# Designing a nanobody against LolB

The surface this nanobody covers on LolB, an outer-membrane lipoprotein from Cellvibrionales, consists of a hydrophobic loop and a stretch of strands rich in lysine.

Target: MKLRLILFIATFLAGCASYNPEKNSSPELWEPNSNRMNDLKDWRISAKLSIKSPYSGFSGRIDWTQKESSYQILISGPLGFGLARIEGNETSAHMEHKNESFVGSPDKLLSDAIGIPIPIDGWRWWLSGSPSPIGGPVEFADIVLDSHATSFSQDGWYLSFSDYSLTPIGYLPGKITGQSDQLSFKLIVSKWRNPNN

Starting nanobody: QVQLVESGGGSVQAGGSLRLSCAASGSNFSDLTMGWYRQAPGKQRELVAAINPGGRTNYADFVKGRFTISRDNAKNTVYLQMNSLKPEDTAVYYCKAVDLDSDDEAEFPDYWGQGTQVTVSS

This is the structural model for those sequences.
């Protein structure tokens, strides 16, 4: 199934930007087909993270390893602030924070640890430039034809992706931002890796 | 950029107190995360205490209860109040600042002071 990404972005208004459709050089390295979300199940990202609300914020580093439905997330800030390690799968998650162990959902564990909700279920898919397959409708997609998304909305989030490059696991963004009603985040990617090598 | 100058070091007998100060210049101090490290002869530099822009603190286990970190944003200064000093606290103490407001860069800039000597005699 070709992407059912809705392609009535503001294309009616985009005459001046002269949308430069281009064939990416290596379609076998990545593809915008309907099964893209299921193709990239194993990945590792290292990035600088900034997340803000009207009342608080967090800045630090995140190292996230995803293998199928299993994950390990390390969050750290400078000078010992914000250290947390979360491991889990579809049925369970636990967190280590300051030598204490907690069990619960990953969203709740992270929000308890850093004081800001993180939409982990969305991030699992969004960070690679893909919509979540378990989320609601995708709206306002802006796509480089036959290549990758540069923005879309899903589940109350407006997401933007830039600084794409060829990585060992595909053509992936180097900068990811998201904006919701009360939250914003930015990731500046240091590295994408294949977690199985 | 950011310059850090420590003061308040010196010699004291065991059980005594010292207050270290670190004055910062050249940046928006209220946005910096500040901390103190120490390095004894022949040992690695180690974190002693840290304070973020919102005033939340982090202490190493070995100094908990004896030392207090604080900041005065109006004076661009961070302090380390050291009480009940022990000979094993003898070290050079360094101030550190980390700038978390560096957009679009993969690293956080950090800055160090020159160090101030603390000597605790038995």
């Amino acid at each position: 199934m070709k992407l059912r990404l809705i392609l009535f972005i503001a294309t009616f208004l985009a005459g001046c930007a002269s949308y430069n459709p281009e064939k990416n050089s290596s379609p076998e390295l990545w593809e915008p087909n309907s099964n893209r979300m299921n193709d990239l199940k194993d990945w590792r990202i290292s990035a600088k993270l900034s997340i803000k609300s009207p009342y608080s914020g967090f800045s630090g580093r995140i190292d996230w390893t995803q293998k199928e439905s299993s994950y390990q997330i390390l969050i750290s800030g400078p000078l010992g602030f914000g250290l947390a390690r979360i491991e889990g799968n579809e049925t369970s998650a636990h967190m280590e924070h300051k030598n204490e162990s907690f069990v619960g959902s990953p969203d709740k564990l992270l929000s308890d640890a850093i004081g800001i909700p993180i939409p982990i279920d969305g991030w699992r898919w969004w960070l690679s430039g893909s919509p979540s397959p378990i989320g609601g409708p995708v709206e306002f997609a802006d796509i480089v034809l036959d290549s990758h998304a540069t923005s879309f909305s899903q589940d109350g989030w407006y997401l933007s992706f830039s600084d794409y490059s060829l990585t060992p696991i595909g053509y992936l963004p180097g900068k990811i931002t998201g904006q919701s009603d009360q939250l914003s985040f930015k990731l500046i990617v240091s590295k994408w890796r294949n977690p199985n090598n | 950029q950011v310059q850090l100058v420590e003061s308040g070091g010196g010699s004291v007998q065991a059980g005594g107190s010292l207050r270290l100060s670190c004055a910062a210049s050249g940046s928006n101090f209220s946005d910096l995360t500040m901390g103190w490290y120490r390095q004894a002869p022949g040992k690695q530099r180690e974190l002693v205490a840290a304070i973020n822009p919102g005033g939340r603190t982090n202490y190493a286990d070995f100094v908990k209860g004896r030392f207090t970190i604080s900041r005065d944003n109006a004076k661009n200064t961070v302090y380390l109040q050291m009480n009940s000093l022990k000979p094993e606290d003898t070290a050079v103490y360094y101030c550190k600042a980390v700038d978390l407001d560096s957009d679009d860069e993969a690293e956080f800039p950090d800055y160090w002071g020159q160090g101030t000597q603390v000597t605790v005699s038995s």

The binder's CDR1, CDR2 and framework meet target loop residues L79 and F81, while CDR3 reaches from P78 across the strands. Numbering is sequential along each chain, not by an antibody scheme. All structures and binding outcomes here are predictions from modeled interfaces, not measurements. Every edit is to the binder, and each variant builds on the current lead, initially the starting sequence.

## 1. T33I/R56Y/F108P

Binder T33 touches target L79 and F81, R56 touches F81, and F108 lies against target K48, S59 and G60. These edits are predicted to weaken the interaction and are dropped. The variant cannot be placed reliably, so contacts offer no explanation, though proline may disturb CDR3 while removing an aromatic ring.

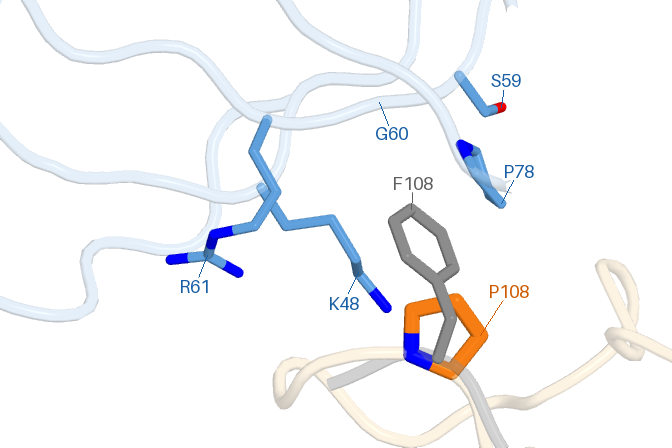
F108P laid onto the earlier pose near target K48, S59 and G60, with the old side chain gray, the new one orange and target residues blue. Dashes in these pictures mark polar contacts in a single prediction; the text follows the consensus of the predictions, so the two can differ.

## 2. L100T/A106P

In CDR3, L100 contacts target S59 and P78, and A106 makes a backbone hydrogen bond to target R61. Predicted affinity stands above the starting design's, making this the current lead. Both replacements preserve those contacts, and P106 also meets target S190. Proline may stiffen the loop helpfully, but neither edit is tested alone.

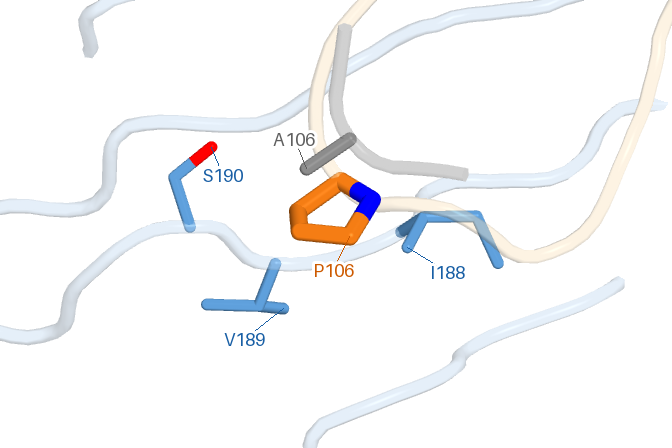
A106P beside target I188, V189 and S190.

## 3. N52Y/S102D/D110T

N52 in CDR2 touches target F81; S102 and D110 in CDR3 have no lasting contacts in the current lead. The modeled complex is stabilized, and all three edits are kept. Y52 rests on target P78, D102 forms salt bridges with target K52 and K186, and T110 remains unengaged. Charge pairing plausibly helps, although the binder's grip on the hydrophobic loop also shifts.

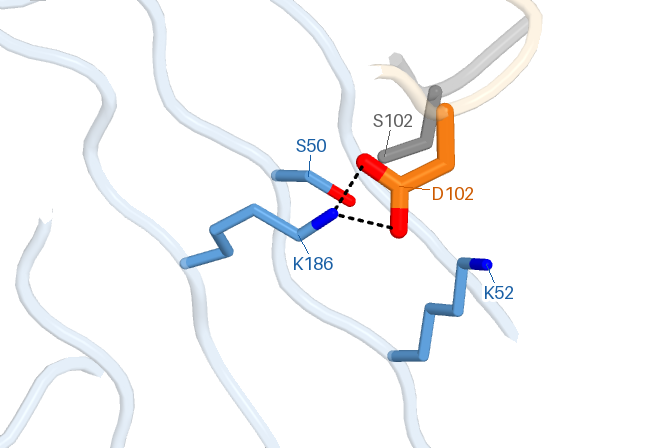
S102D with target S50, K52 and K186.

## 4. T100L/D102W

T100 sits against target S59 and P78, and D102 pairs with target K52 and K186. Computed binding is much weaker, so the lead stays. L100 keeps the same partners, while W102 spreads over the strands around those lysines. The salt bridges disappear, as do binder contacts with target S190, suggesting that broad coverage cannot replace charge pairing here.

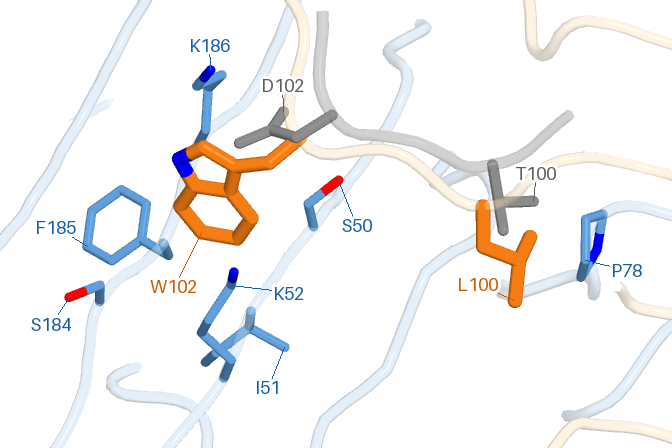
D102W and T100L with target residues including K52, P78 and K186.

## 5. Y52H/F108H

Binder Y52 leans on target P78, and F108 covers target K48, S59, G60 and P78. The edits greatly weaken the predicted interaction and are discarded. H52 only grazes P78; H108 touches K48 and hydrogen-bonds to S59 but leaves G60 and P78. Smaller, more polar rings probably cover this surface less well.

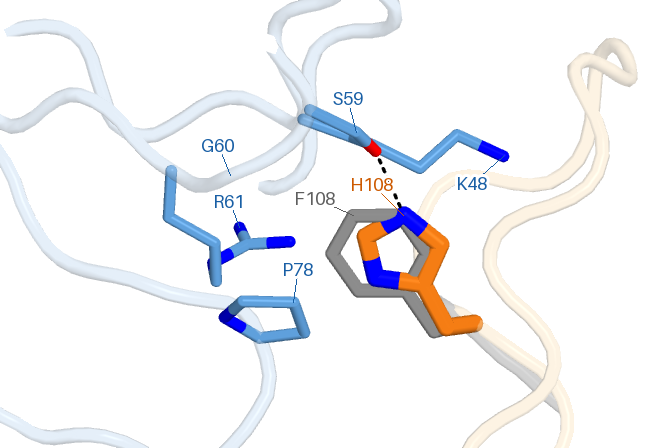
F108H near target K48, S59, G60 and P78.

## 6. D102S/P106A

These edits restore two starting residues. D102 pairs with target K52 and K186, while P106 contacts target R61, I188 and S190. Predicted affinity falls far below that of the current lead, which remains. S102 offers just a backbone hydrogen bond to target K48, and A106 loses I188. Lost charge and added loop flexibility may both contribute.

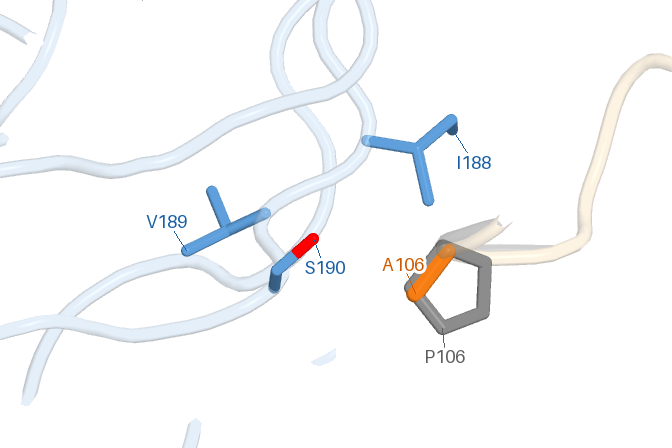
P106A beside target I188, V189 and S190.

## 7. Y52L/D104V

Y52 contacts target P78; D104 in CDR3 touches target I188 and forms salt bridges with K175 and K186. The modeled complex is destabilized, and neither edit is kept. L52 meets target F81 instead, while V104 merely brushes K48 and I188. Valine cannot hydrogen-bond to lysines through its side chain, and losing the tyrosine may also matter.

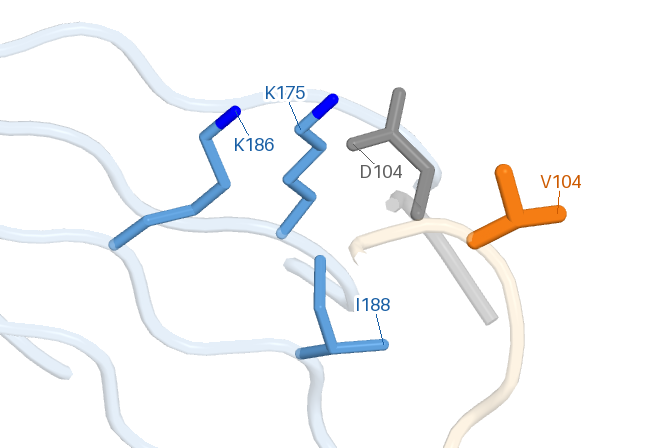
D104V with target K175, K186 and I188.

## 8. T100S/E105W

T100 touches target S59 and P78, and E105 makes a backbone hydrogen bond to target K48. Computed binding is much weaker, leaving the lead unchanged. W105 retains that bond, while S100 hydrogen-bonds to S59 through the backbone but loses P78. Neighboring D102 and D104 also lose contacts, so the missing methyl group or the bulky tryptophan may unsettle CDR3.

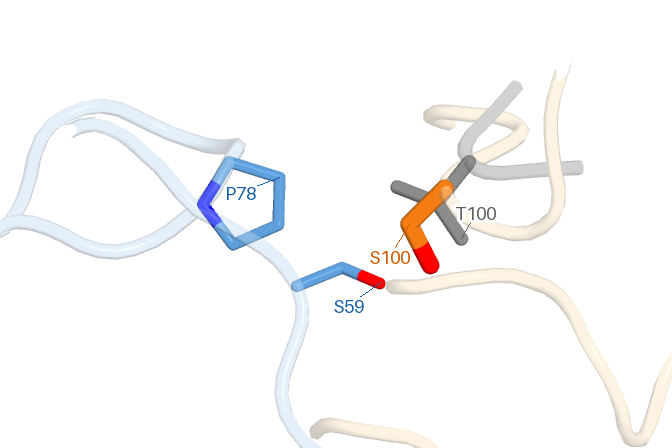
T100S beside target S59 and P78.

## 9. T33S/N58D

T33 in CDR1 touches target L79, and N58 in CDR2 touches target F81. This pair is predicted to strengthen the interaction and becomes the current lead. S33 and D58 keep the same partners, and binder L47 loses contact with L79. The contacts do not explain the gain.

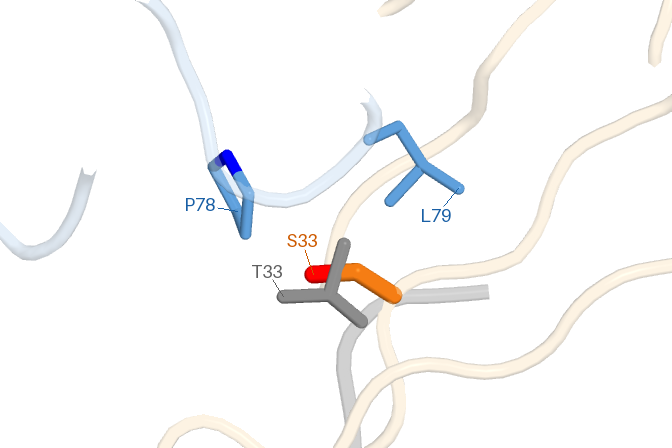
T33S next to target P78 and L79.

## 10. Y59L/D104Q/E105I

Binder Y59 in CDR2 skims target F81. D104 engages target K175, K186 and I188, and E105's backbone bonds to target K48. Predicted affinity stands about level with the current lead, which is retained. L59 and I105 behave like their predecessors, while Q104 holds no stable contact. Binder D102 switches to K48 and D103 to K186, perhaps compensating.

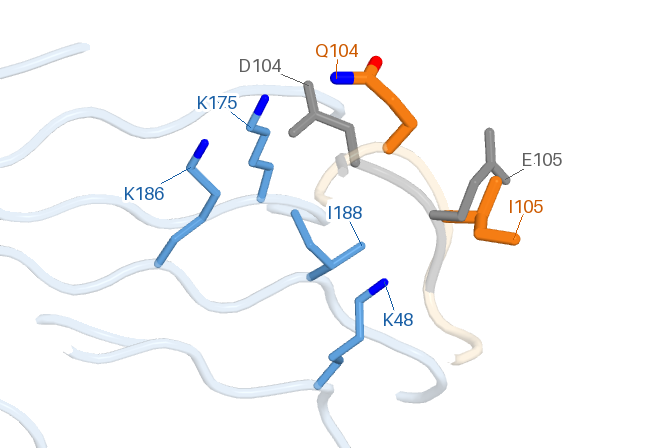
D104Q and E105I with target K48, K175, K186 and I188.

## 11. T100S/D104Q

T100 rests on target S59 and P78, and D104 pairs with target K175 and K186. The modeled complex is destabilized, so both edits are dropped. S100 still reaches S59 and P78, but Q104 contacts the lysines only faintly, and binder D103 loses its salt bridge to target K48. Since D104Q was tolerated in variant 10, suspicion falls on T100S, though the accompanying edits differ.

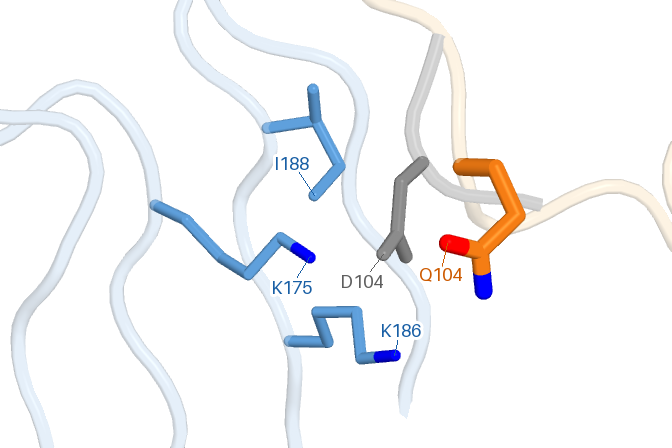
D104Q near target K175, K186 and I188.

## 12. G35P/Y59L

G35 in CDR1 lightly touches target L79, as Y59 does target F81. Computed binding is much weaker, and the lead stands. P35 presses against L79 and L59 loses contact, while binder Y37, L47 and A50 each lose a contact with the target loop. Y59L was tolerated in variant 10, so proline is the likelier cause, perhaps by distorting its strand or crowding L79.

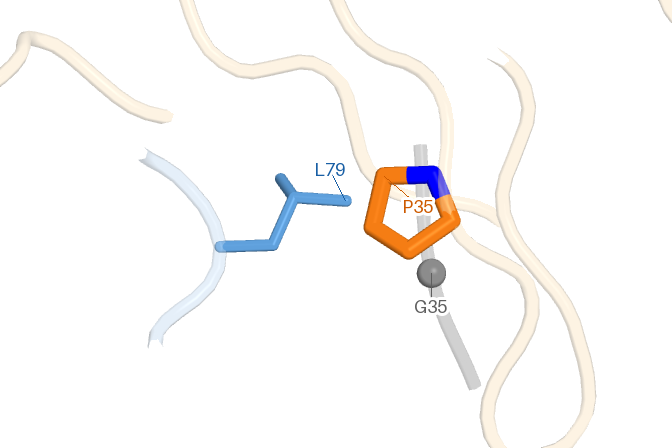
G35P beside target L79.

## 13. D104N/E107Y

D104 forms salt bridges with target K175 and K186; E107 in CDR3 forms one with target R61 and hydrogen-bonds to S190. The edits are predicted to strengthen the interaction and are carried forward. N104 hydrogen-bonds to both lysines, Y107 lies against R61 and S190, and binder D103 gains a backbone bond to K186. Aromatic contact with arginine may help, as may less repulsion within this acidic loop.

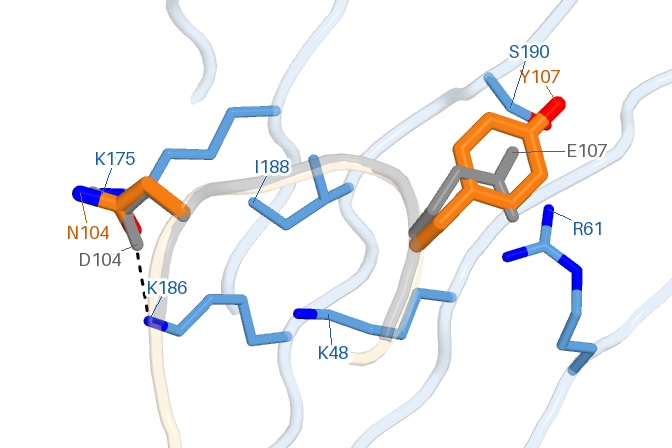
D104N and E107Y with target residues including R61, K175, K186 and S190.

## 14. D102Y/D103N

D102 pairs with target K186, while D103 pairs with target K48 and bonds through the backbone to K186. Predicted affinity stands below that of the current lead, which is kept. Y102 rests against K186 and N103 hydrogen-bonds to K48, but both salt bridges vanish. The lysines probably still need acidic partners.

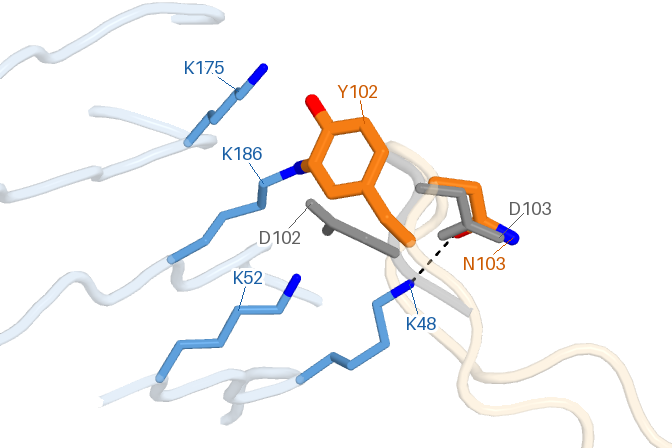
D102Y and D103N with target K48, K52, K175 and K186.

## 15. G35M/V98N

G35 lies at the edge of target L79, and V98 in CDR3 contacts target P78 and L79. The complex is predicted to be greatly destabilized, and the edits are rejected. No dependable binding arrangement emerges, so new contacts are unknown. Methionine may crowd L79, and asparagine puts a polar group against a hydrophobic surface.

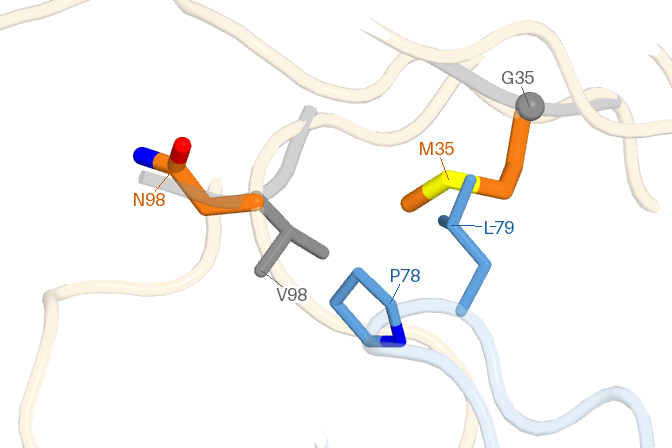
V98N and G35M laid onto the earlier pose beside target P78 and L79.

## What the predictions favor

The best design is variant 13, which carries T33S/N52Y/N58D/L100T/S102D/D104N/A106P/E107Y/D110T. Its interface is modeled with confidence, and it is predicted to bind far better than the start.

Final nanobody: QVQLVESGGGSVQAGGSLRLSCAASGSNFSDLSMGWYRQAPGKQRELVAAIYPGGRTDYADFVKGRFTISRDNAKNTVYLQMNSLKPEDTAVYYCKAVDTDDDNEPYFPTYWGQGTQVTVSS

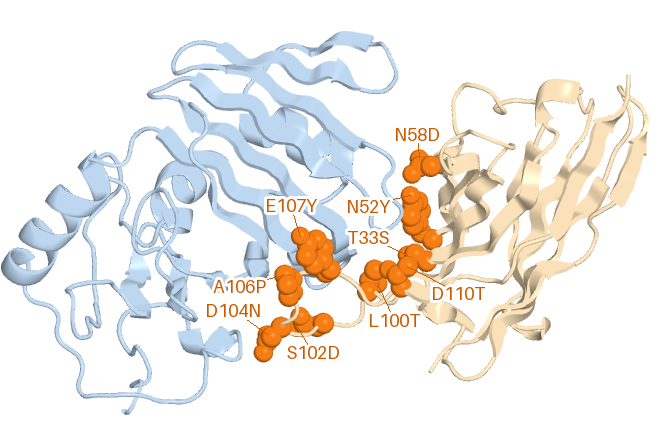
The final complex, with the target pale blue, the binder pale orange and side chains that differ from the start as orange spheres.

Because edits always came in groups, preferences at single positions are inferences. Around target P78, L79 and F81, the predictions favor a close, largely nonpolar fit from binder L47, A50, Y52 and V98, with Y37 hydrogen-bonding to the loop's backbone. Small residues suit binder positions 33 and 35.

Along the strands, they favor threonine at binder position 100, proline at 106 and aromatic rings at 107 and 108, which cover target R61 and the patch around S59 and G60. Target K48 and K186 are best met by acidic D103 and D102, while neutral, hydrogen-bonding N104 serves K175 and K186.

The changes to avoid are those seen in variants with weaker predicted binding: replacing G35 or F108, putting a polar residue at 98, shrinking T100 to serine, and giving up the charge at 102, even for a large ring that touches more of the target.